Q: The target is the flagellar protein FliT from Alcaligenaceae, possibly just one domain of it: MLDTPPIVHRYQLIAELSGQMLKLAQANDWDSVISLSRQYCDAVEMLKPLTHLDSGDRAARKTLLTQILDDDARIRNLAAPEMARLGAMLGAMKRHQSVLEAYCNTQPASR

The starting antibody Fv, numbered sequentially along each chain, is: VH: EVQLVQSGPELKKPGASVKVSCKASGYTFTKYSMNWVRQAPGQGLEWMGWIVARTGEATYADDFKGRFVFSLDTSVSTAYLQISSLKAEDTAVYYCERGKRPSNWGQGTLVTVSS VL: DIQVTQSPSSLSASVGDRVTITCITSTDVHSIVNWYQQKPGKVPKLLISGTNRLQPGVPSRFSGSGSGTDFTLTISSLQPEDVATYYCLQIKAFDDTFGQGTKVEIK

A: All structures and binding changes here are computer predictions, not lab measurements.

Q: The first candidate changes heavy Ser33 to Thr, light Ser31 to Leu, light Lys92 to Pro and light Ala93 to Thr. Ser33 hydrogen-bonds to target Gln26, and Ser31 has no stable contact. The backbones of Lys92 and Ala93 bond to target Lys23 and Glu16, respectively. What happens?

A: It ranks far worse than the starting design, which remains the template. No reliable pose emerges. Proline restricts the backbone and may distort light CDR3, but no single substitution can be blamed.

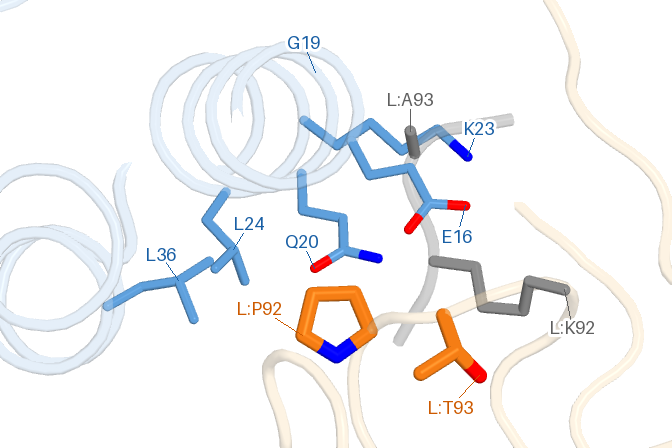
Light Lys92 to Pro and Ala93 to Thr near target Glu16 and Lys23, with old side chains gray, new ones orange and target residues blue. In every panel, a dashed line is a polar contact in that particular model; the description keeps to bonds found in a majority of the models.

Q: What about heavy Lys100 to Tyr, with light Ile32 to Leu, Lys92 to Met and Ala93 to Arg? Lys100 rests against target Leu24 and Asp29, Ile32 against Leu36, and Ala93 against Gly19.

A: The ranking is about level, so the template stays. Tyr100 hydrogen-bonds to target Asp31, Leu32 adds target Ser32, Met92 lies along the helix from Glu16 to Gln20, and Arg93 pairs with Glu16. Light Arg53 loses its salt bridge to target Asp29, which may offset the gains.

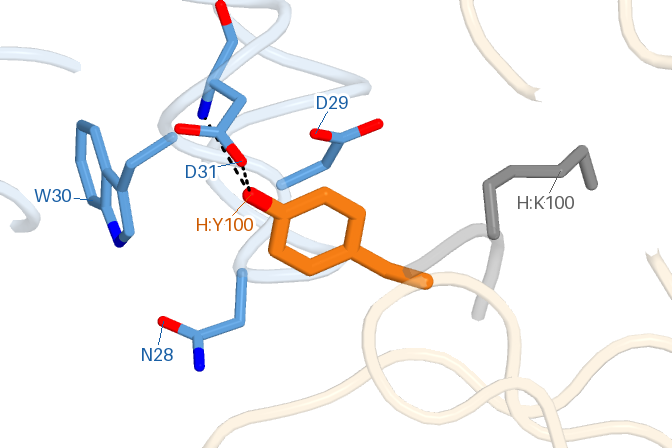
Heavy Lys100 to Tyr near target Asp29 and Asp31, with the old binder overlaid on the new pose.

Q: Heavy Tyr32 touches and hydrogen-bonds to target Asn28. Suppose Tyr32 goes to Leu and heavy Lys100 to Arg?

A: That comes out behind in the prediction and is dropped. Without a dependable pose, the cause is unclear, though leucine's side chain cannot make tyrosine's hydrogen bond.

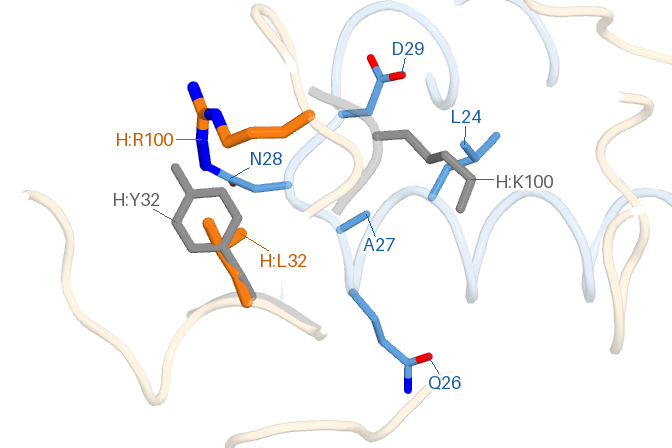
Heavy Tyr32 to Leu and Lys100 to Arg near target Leu24, Asn28 and Asp29.

Q: Next come heavy Val52 to Asn and Arg101 to Val, with light Ile91 to Phe and Asp96 to Tyr. Val52 contacts target Gln26, Ile91 grazes Gln20, and Arg101 and Asp96 form salt bridges with target Asp31 and Lys23, respectively.

A: The set is predicted to destabilize the complex greatly, and its placement is uncertain. Removing both charge pairs is a plausible cause, though the other substitutions may contribute.

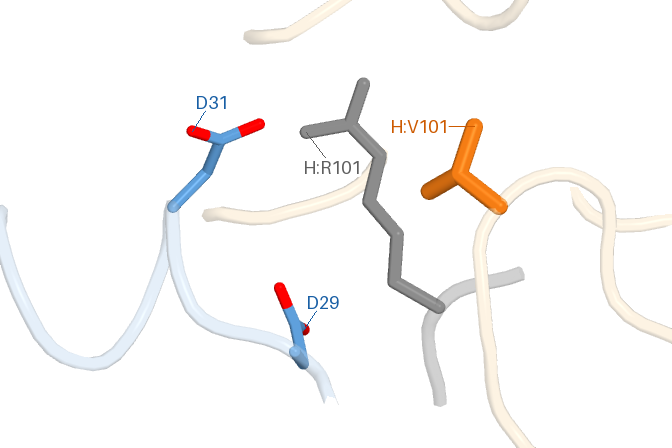
Heavy Arg101 to Val near target Asp29 and Asp31, with the variant overlaid on the earlier pose.

Q: And heavy Arg101 to Asn alone, at the residue that pairs with target Asp31?

A: This ranks better and becomes the template. Asn101 sits against target Asp29, and heavy Ser33 gains contact with target Ala27. The salt bridge is evidently dispensable here; perhaps the shorter side chain lets the heavy loops settle against the target's loop.

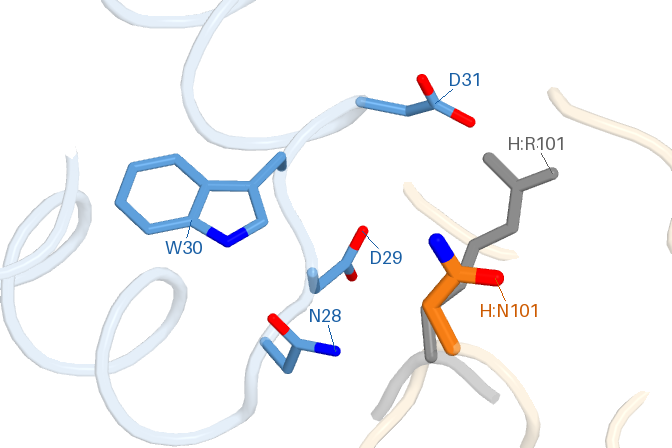
Heavy Arg101 to Asn near target Asp29 and Asp31.

Q: Light Ile32 leans on target Leu36, while light Phe94 only brushes Gln67. How do Ile32 to Ala and Phe94 to Tyr fare?

A: They fall far behind in the prediction, with no trustworthy pose. Alanine may be too short to keep the hydrophobic contact with Leu36, although its effect is not separated from the tyrosine's.

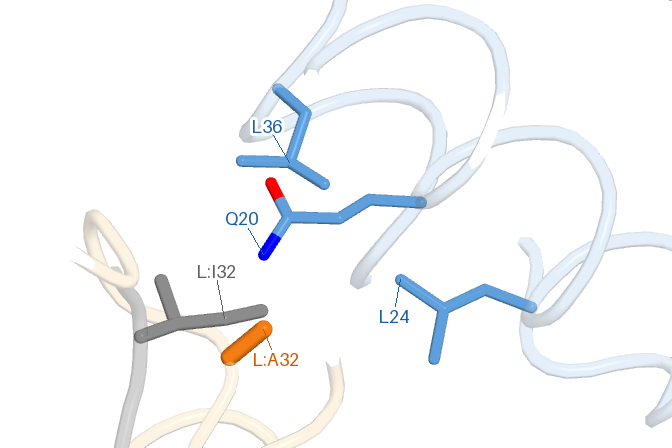
Light Ile32 to Ala near target Gln20, Leu24 and Leu36.

Q: What of light Ala93 to Trp? The alanine lies against target Gly19, its backbone bonded to Glu16.

A: A large destabilization of the complex is predicted, and the antibody has no well-defined placement. Glycine lets a partner come very close to a helix, and a broad, rigid ring probably cannot fit that close approach.

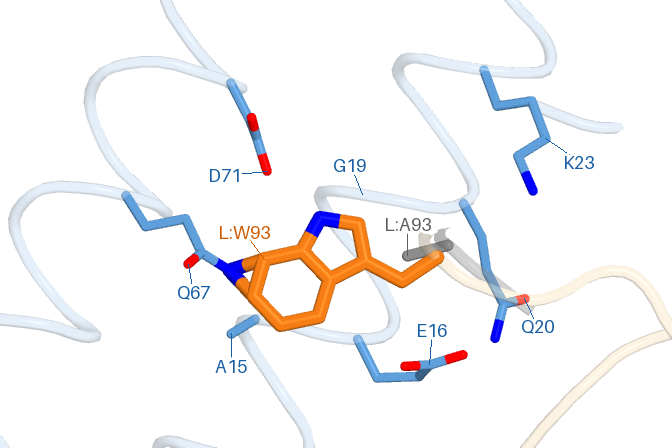
Light Ala93 to Trp near target Glu16, Gly19 and Gln20.

Q: In heavy CDR2, Arg54 contacts target Leu78 and Glu57 forms a salt bridge with Arg74. What if Arg54 goes to Asp and Glu57 to Phe?

A: The candidate ranks much worse. Neither new residue holds a contact, although heavy Trp50 picks up target Gln26. Aspartate lacks arginine's reach and phenylalanine has no charge, so the loop probably loses its hold on this helix.

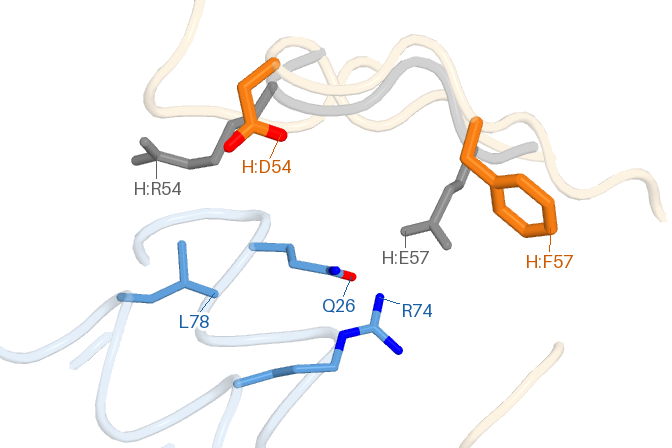
Heavy Arg54 to Asp and Glu57 to Phe near target Arg74 and Leu78.

Q: Consider heavy Tyr32 to Phe, beside target Asn28, with light Val29 to Glu, where the valine touches target Glu16.

A: The prediction is essentially unchanged, and the template is kept. Phe32 still contacts Asn28 without the hydrogen bond, suggesting that the hydroxyl matters little. Glu29 puts like charges together, and light Ile91 loses a backbone bond to target Gln20; the contacts do not explain why this is tolerated.

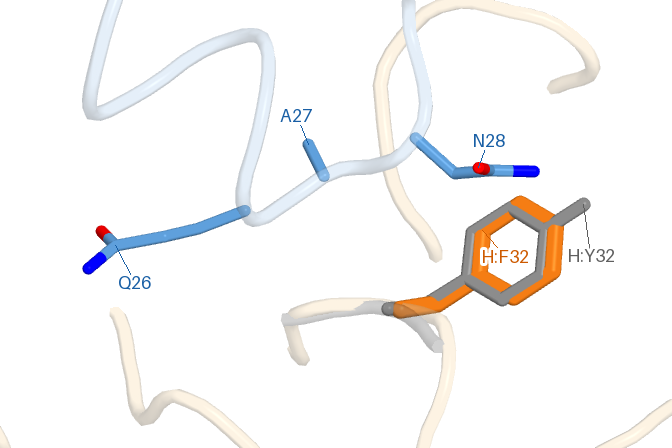
Heavy Tyr32 to Phe near target Ala27 and Asn28.

Q: Now take heavy Lys100 to Tyr, with light Lys92 to Leu, Ala93 to Arg and Phe94 to Asp. Lys100 only skims target Leu24, and Phe94 skims Gln67. Residues 92 and 93 make their backbone bonds to target Lys23 and Glu16.

A: Together they are predicted to stabilize the complex, and all four enter the template. Tyr100 covers target Lys23, Leu24 and Ala27. Leu92 contacts Glu16 and keeps the Lys23 bond. Arg93 keeps the Glu16 bond, adds one to the Ala15 backbone, and reaches past Gln67 to pair with Asp71. Asp94 makes no lasting contact.

The broader packing and new charge pair probably help. Still, Tyr100 and Arg93 also appeared in a candidate that ranked level, so their neighbours seem to matter.

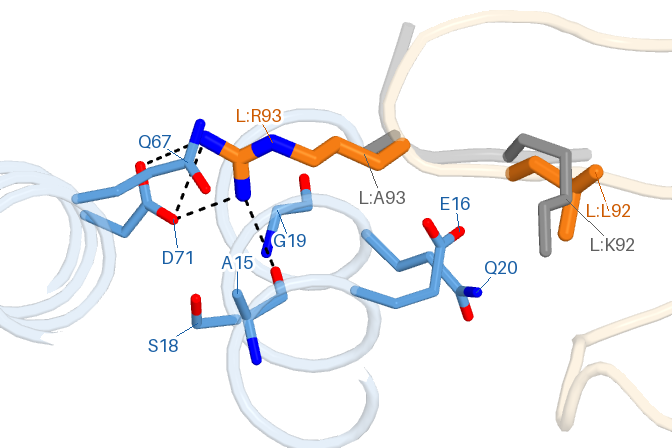
Light Lys92 to Leu and Ala93 to Arg near target Glu16, Gly19, Gln67 and Asp71.

Q: Light Asp96 pairs with target Lys23. What does Asp96 to Trp do by itself?

A: It ranks far worse, leaving no credible pose. This position likely needs a small acidic side chain: tryptophan both removes the charge and adds bulk.

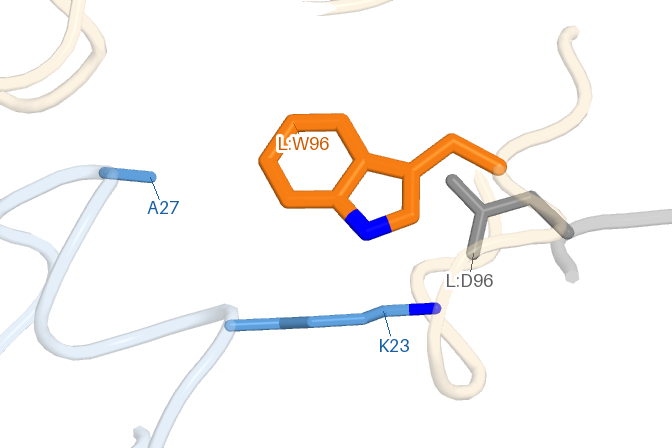
Light Asp96 to Trp near target Lys23 and Ala27.

Q: How about heavy Tyr32 to Glu and light Asp95 to Gln? The tyrosine bonds to target Asn28, and the aspartate hardly meets Lys23.

A: They come out even with the template and are not adopted. Glu32 keeps both the contact and the hydrogen bond with Asn28, so a ring seems unnecessary. Gln95 stays marginal, while light His30 loses a backbone bond to target Gln20.

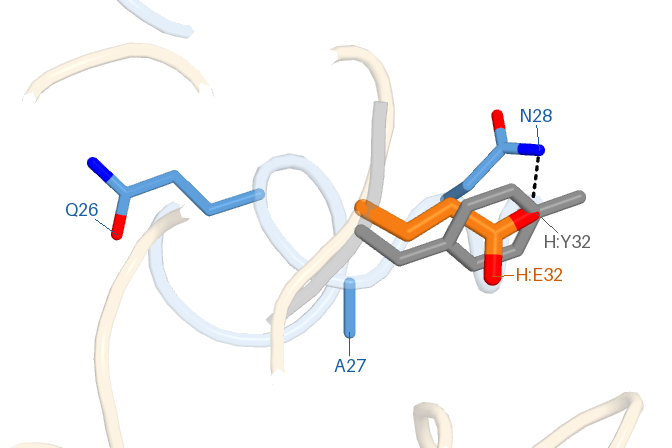
Heavy Tyr32 to Glu near target Ala27 and Asn28.

Q: Another candidate has light Ile32 to Leu and Arg93 to Ala. Ile32 touches target Leu36, and Arg93 stretches from target Ala15 and Glu16 to Asp71.

A: It comes out far behind in the prediction. Leu32 keeps Leu36 and adds Gln20, but Ala93 makes only backbone bonds, now to Gln20 and Lys23. Heavy Tyr100 loses target Leu24, heavy Asn101 loses Asp29, and light Val29 loses Glu16. The whole antibody may shift, with either substitution contributing.

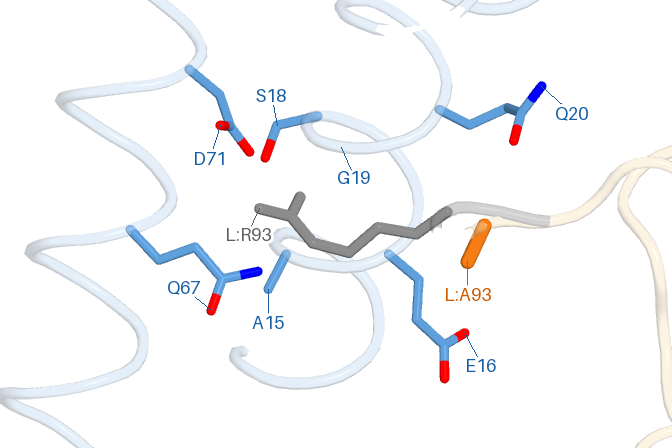
Light Arg93 to Ala near target Glu16, Gln20 and Asp71.

Q: And light Arg93 to Ser, at that same site, with light Ser31 to Asn, where the serine just grazes target Gln20?

A: It ranks about the same, so Arg93 stays. Ser93 bonds to target Glu16 through both backbone and side chain, and lies against Gly19 and Gln20. Asn31 has no stable contact, but light Val29 and His30 make new backbone bonds to target Gln20 and Gln39. The Asp71 salt bridge thus looks replaceable, perhaps because serine's hydroxyl holds the loop at Glu16.

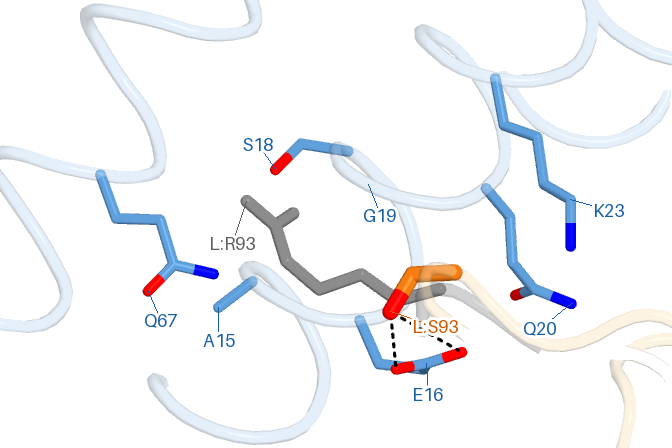
Light Arg93 to Ser near target Glu16, Gly19 and Gln20.

Q: What about heavy Ser33 to Pro, Arg54 to Lys and Tyr100 to Leu, plus light Ile91 to Tyr? Ser33 bonds to the target's Gln26 backbone, Arg54 touches Leu78, Tyr100 covers Lys23, Leu24 and Ala27, and Ile91 lightly meets Gln20, Lys23 and Leu24.

A: The prediction is for a strongly destabilized complex with no settled pose. Proline lacks both a hydroxyl and a backbone NH, so it could undo the Gln26 bonds, but the other substitutions may also cost something.

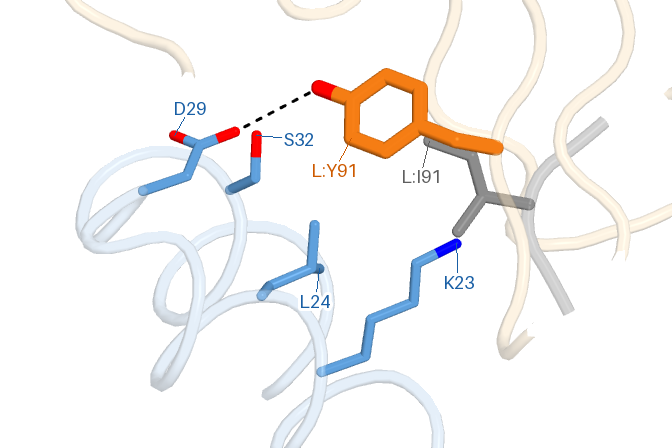
Light Ile91 to Tyr near target Lys23, Leu24 and Ser32.

Q: Heavy Asn101 rests against target Asp29, and heavy Pro102 has no regular contact. How do Asn101 to Arg and Pro102 to Asn compare?

A: The pair comes out ahead in the prediction and joins the template. Arg101 restores the salt bridge to target Asp31 and adds a backbone bond to Asp29. Asn102 bonds to the backbone of target Ala27 and Asn28, while heavy Ser33 gives up part of its bonding to Gln26. Arginine ranked below asparagine at 101 earlier, so replacing proline may let the loop place it better, though the template has also changed elsewhere.

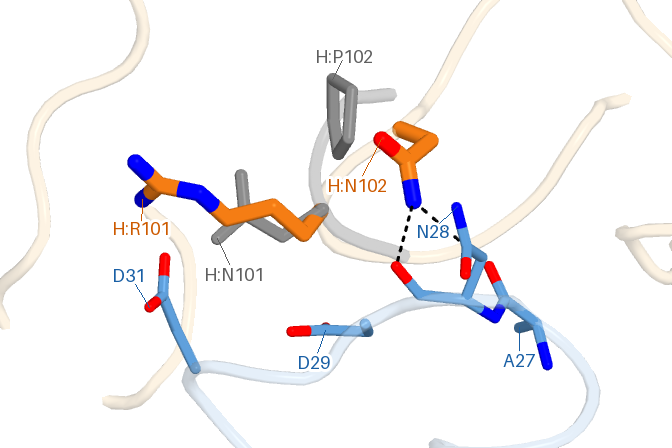
Heavy Asn101 to Arg and Pro102 to Asn near target Ala27, Asn28, Asp29 and Asp31.

Q: Suppose heavy Tyr32, bonded to target Asn28, goes to Phe, and light Asp96, paired with target Lys23, also goes to Phe?

A: That ranks far worse and yields no convincing pose. Phe32 was tolerated earlier, whereas every aromatic tried at 96 accompanies a large drop, so losing Asp96 is the likelier cause.

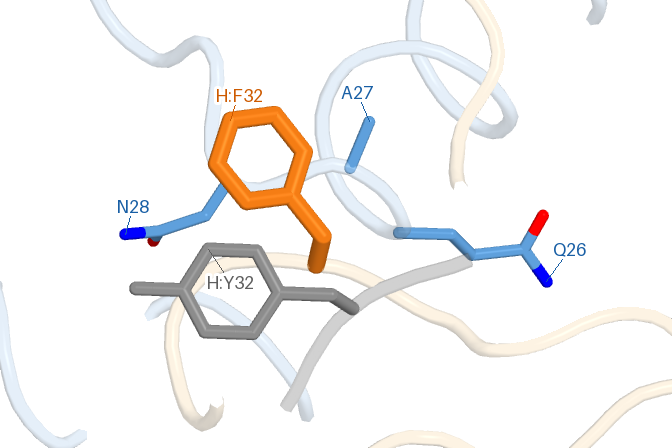
Heavy Tyr32 to Phe near target Gln26, Ala27 and Asn28.

Q: What about heavy Tyr32 to Arg and Val52 to Met, with light Ile32 to Lys and Asp94 to Glu? Tyr32 meets target Asn28, Val52 meets Gln26, Ile32 contacts Ser32 and Leu36, and Asp94 brushes Lys23.

A: It lands far behind in the prediction, without a reliable placement, and the template stands. Lysine puts a charge beside hydrophobic Leu36, which may be unfavorable, but the substitutions cannot be judged separately.

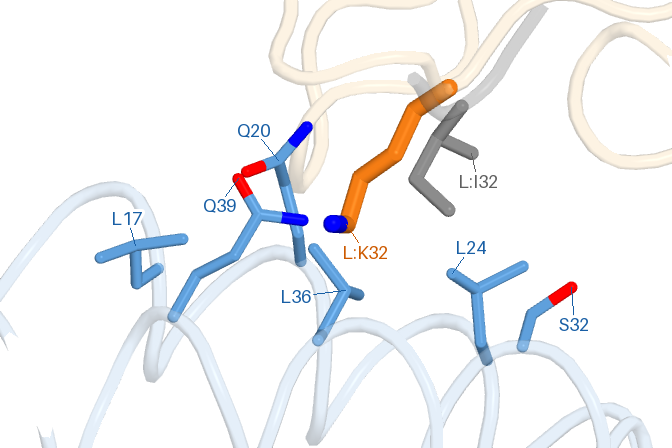
Light Ile32 to Lys near target Leu24, Ser32 and Leu36, with the variant overlaid on the earlier pose.

Q: Which design is best overall?

A: The current template, which ranks far better than the start, with a moderately confident predicted interface. It carries heavy Lys100 to Tyr and Pro102 to Asn, and light Lys92 to Leu, Ala93 to Arg and Phe94 to Asp.

Its sequence is: VH: EVQLVQSGPELKKPGASVKVSCKASGYTFTKYSMNWVRQAPGQGLEWMGWIVARTGEATYADDFKGRFVFSLDTSVSTAYLQISSLKAEDTAVYYCERGYRNSNWGQGTLVTVSS VL: DIQVTQSPSSLSASVGDRVTITCITSTDVHSIVNWYQQKPGKVPKLLISGTNRLQPGVPSRFSGSGSGTDFTLTISSLQPEDVATYYCLQILRDDDTFGQGTKVEIK

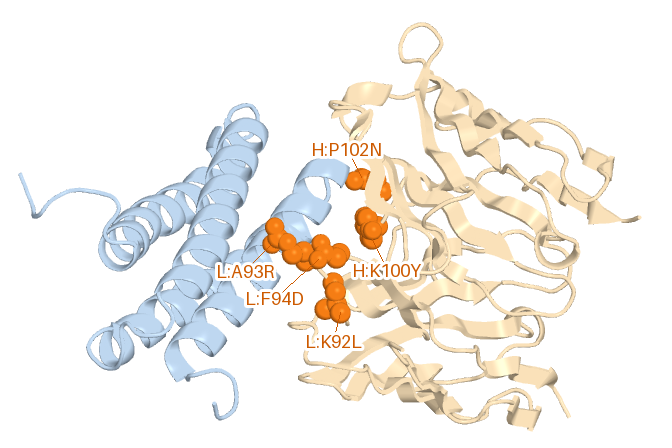
The final complex, with the target pale blue, the binder pale orange and side chains that differ from the start as orange spheres.

Q: What does this target want from a binder?

A: Along the target helix from Glu16 to Gln26, the predictions favor aspartate at light 96 opposite Lys23, and a light CDR3 whose backbone can hydrogen-bond to the target. The best combination has leucine at light 92, arginine at light 93 (where serine also appears workable) and tyrosine at heavy 100.

Around target Ala27 to Asp31, they favor polar partners: heavy Ser33, and heavy Arg101 together with Asn102. Heavy 32 tolerates phenylalanine or glutamate. Further out, they favor keeping isoleucine at light 32 against target Leu36, and heavy Arg54 and Glu57 against target Leu78 and Arg74.

The clearest things to avoid are aromatics at light 96 and tryptophan at light 93. Proline at heavy 33 or light 92, and alanine or lysine at light 32, also look unfavorable, though they appear only alongside other substitutions.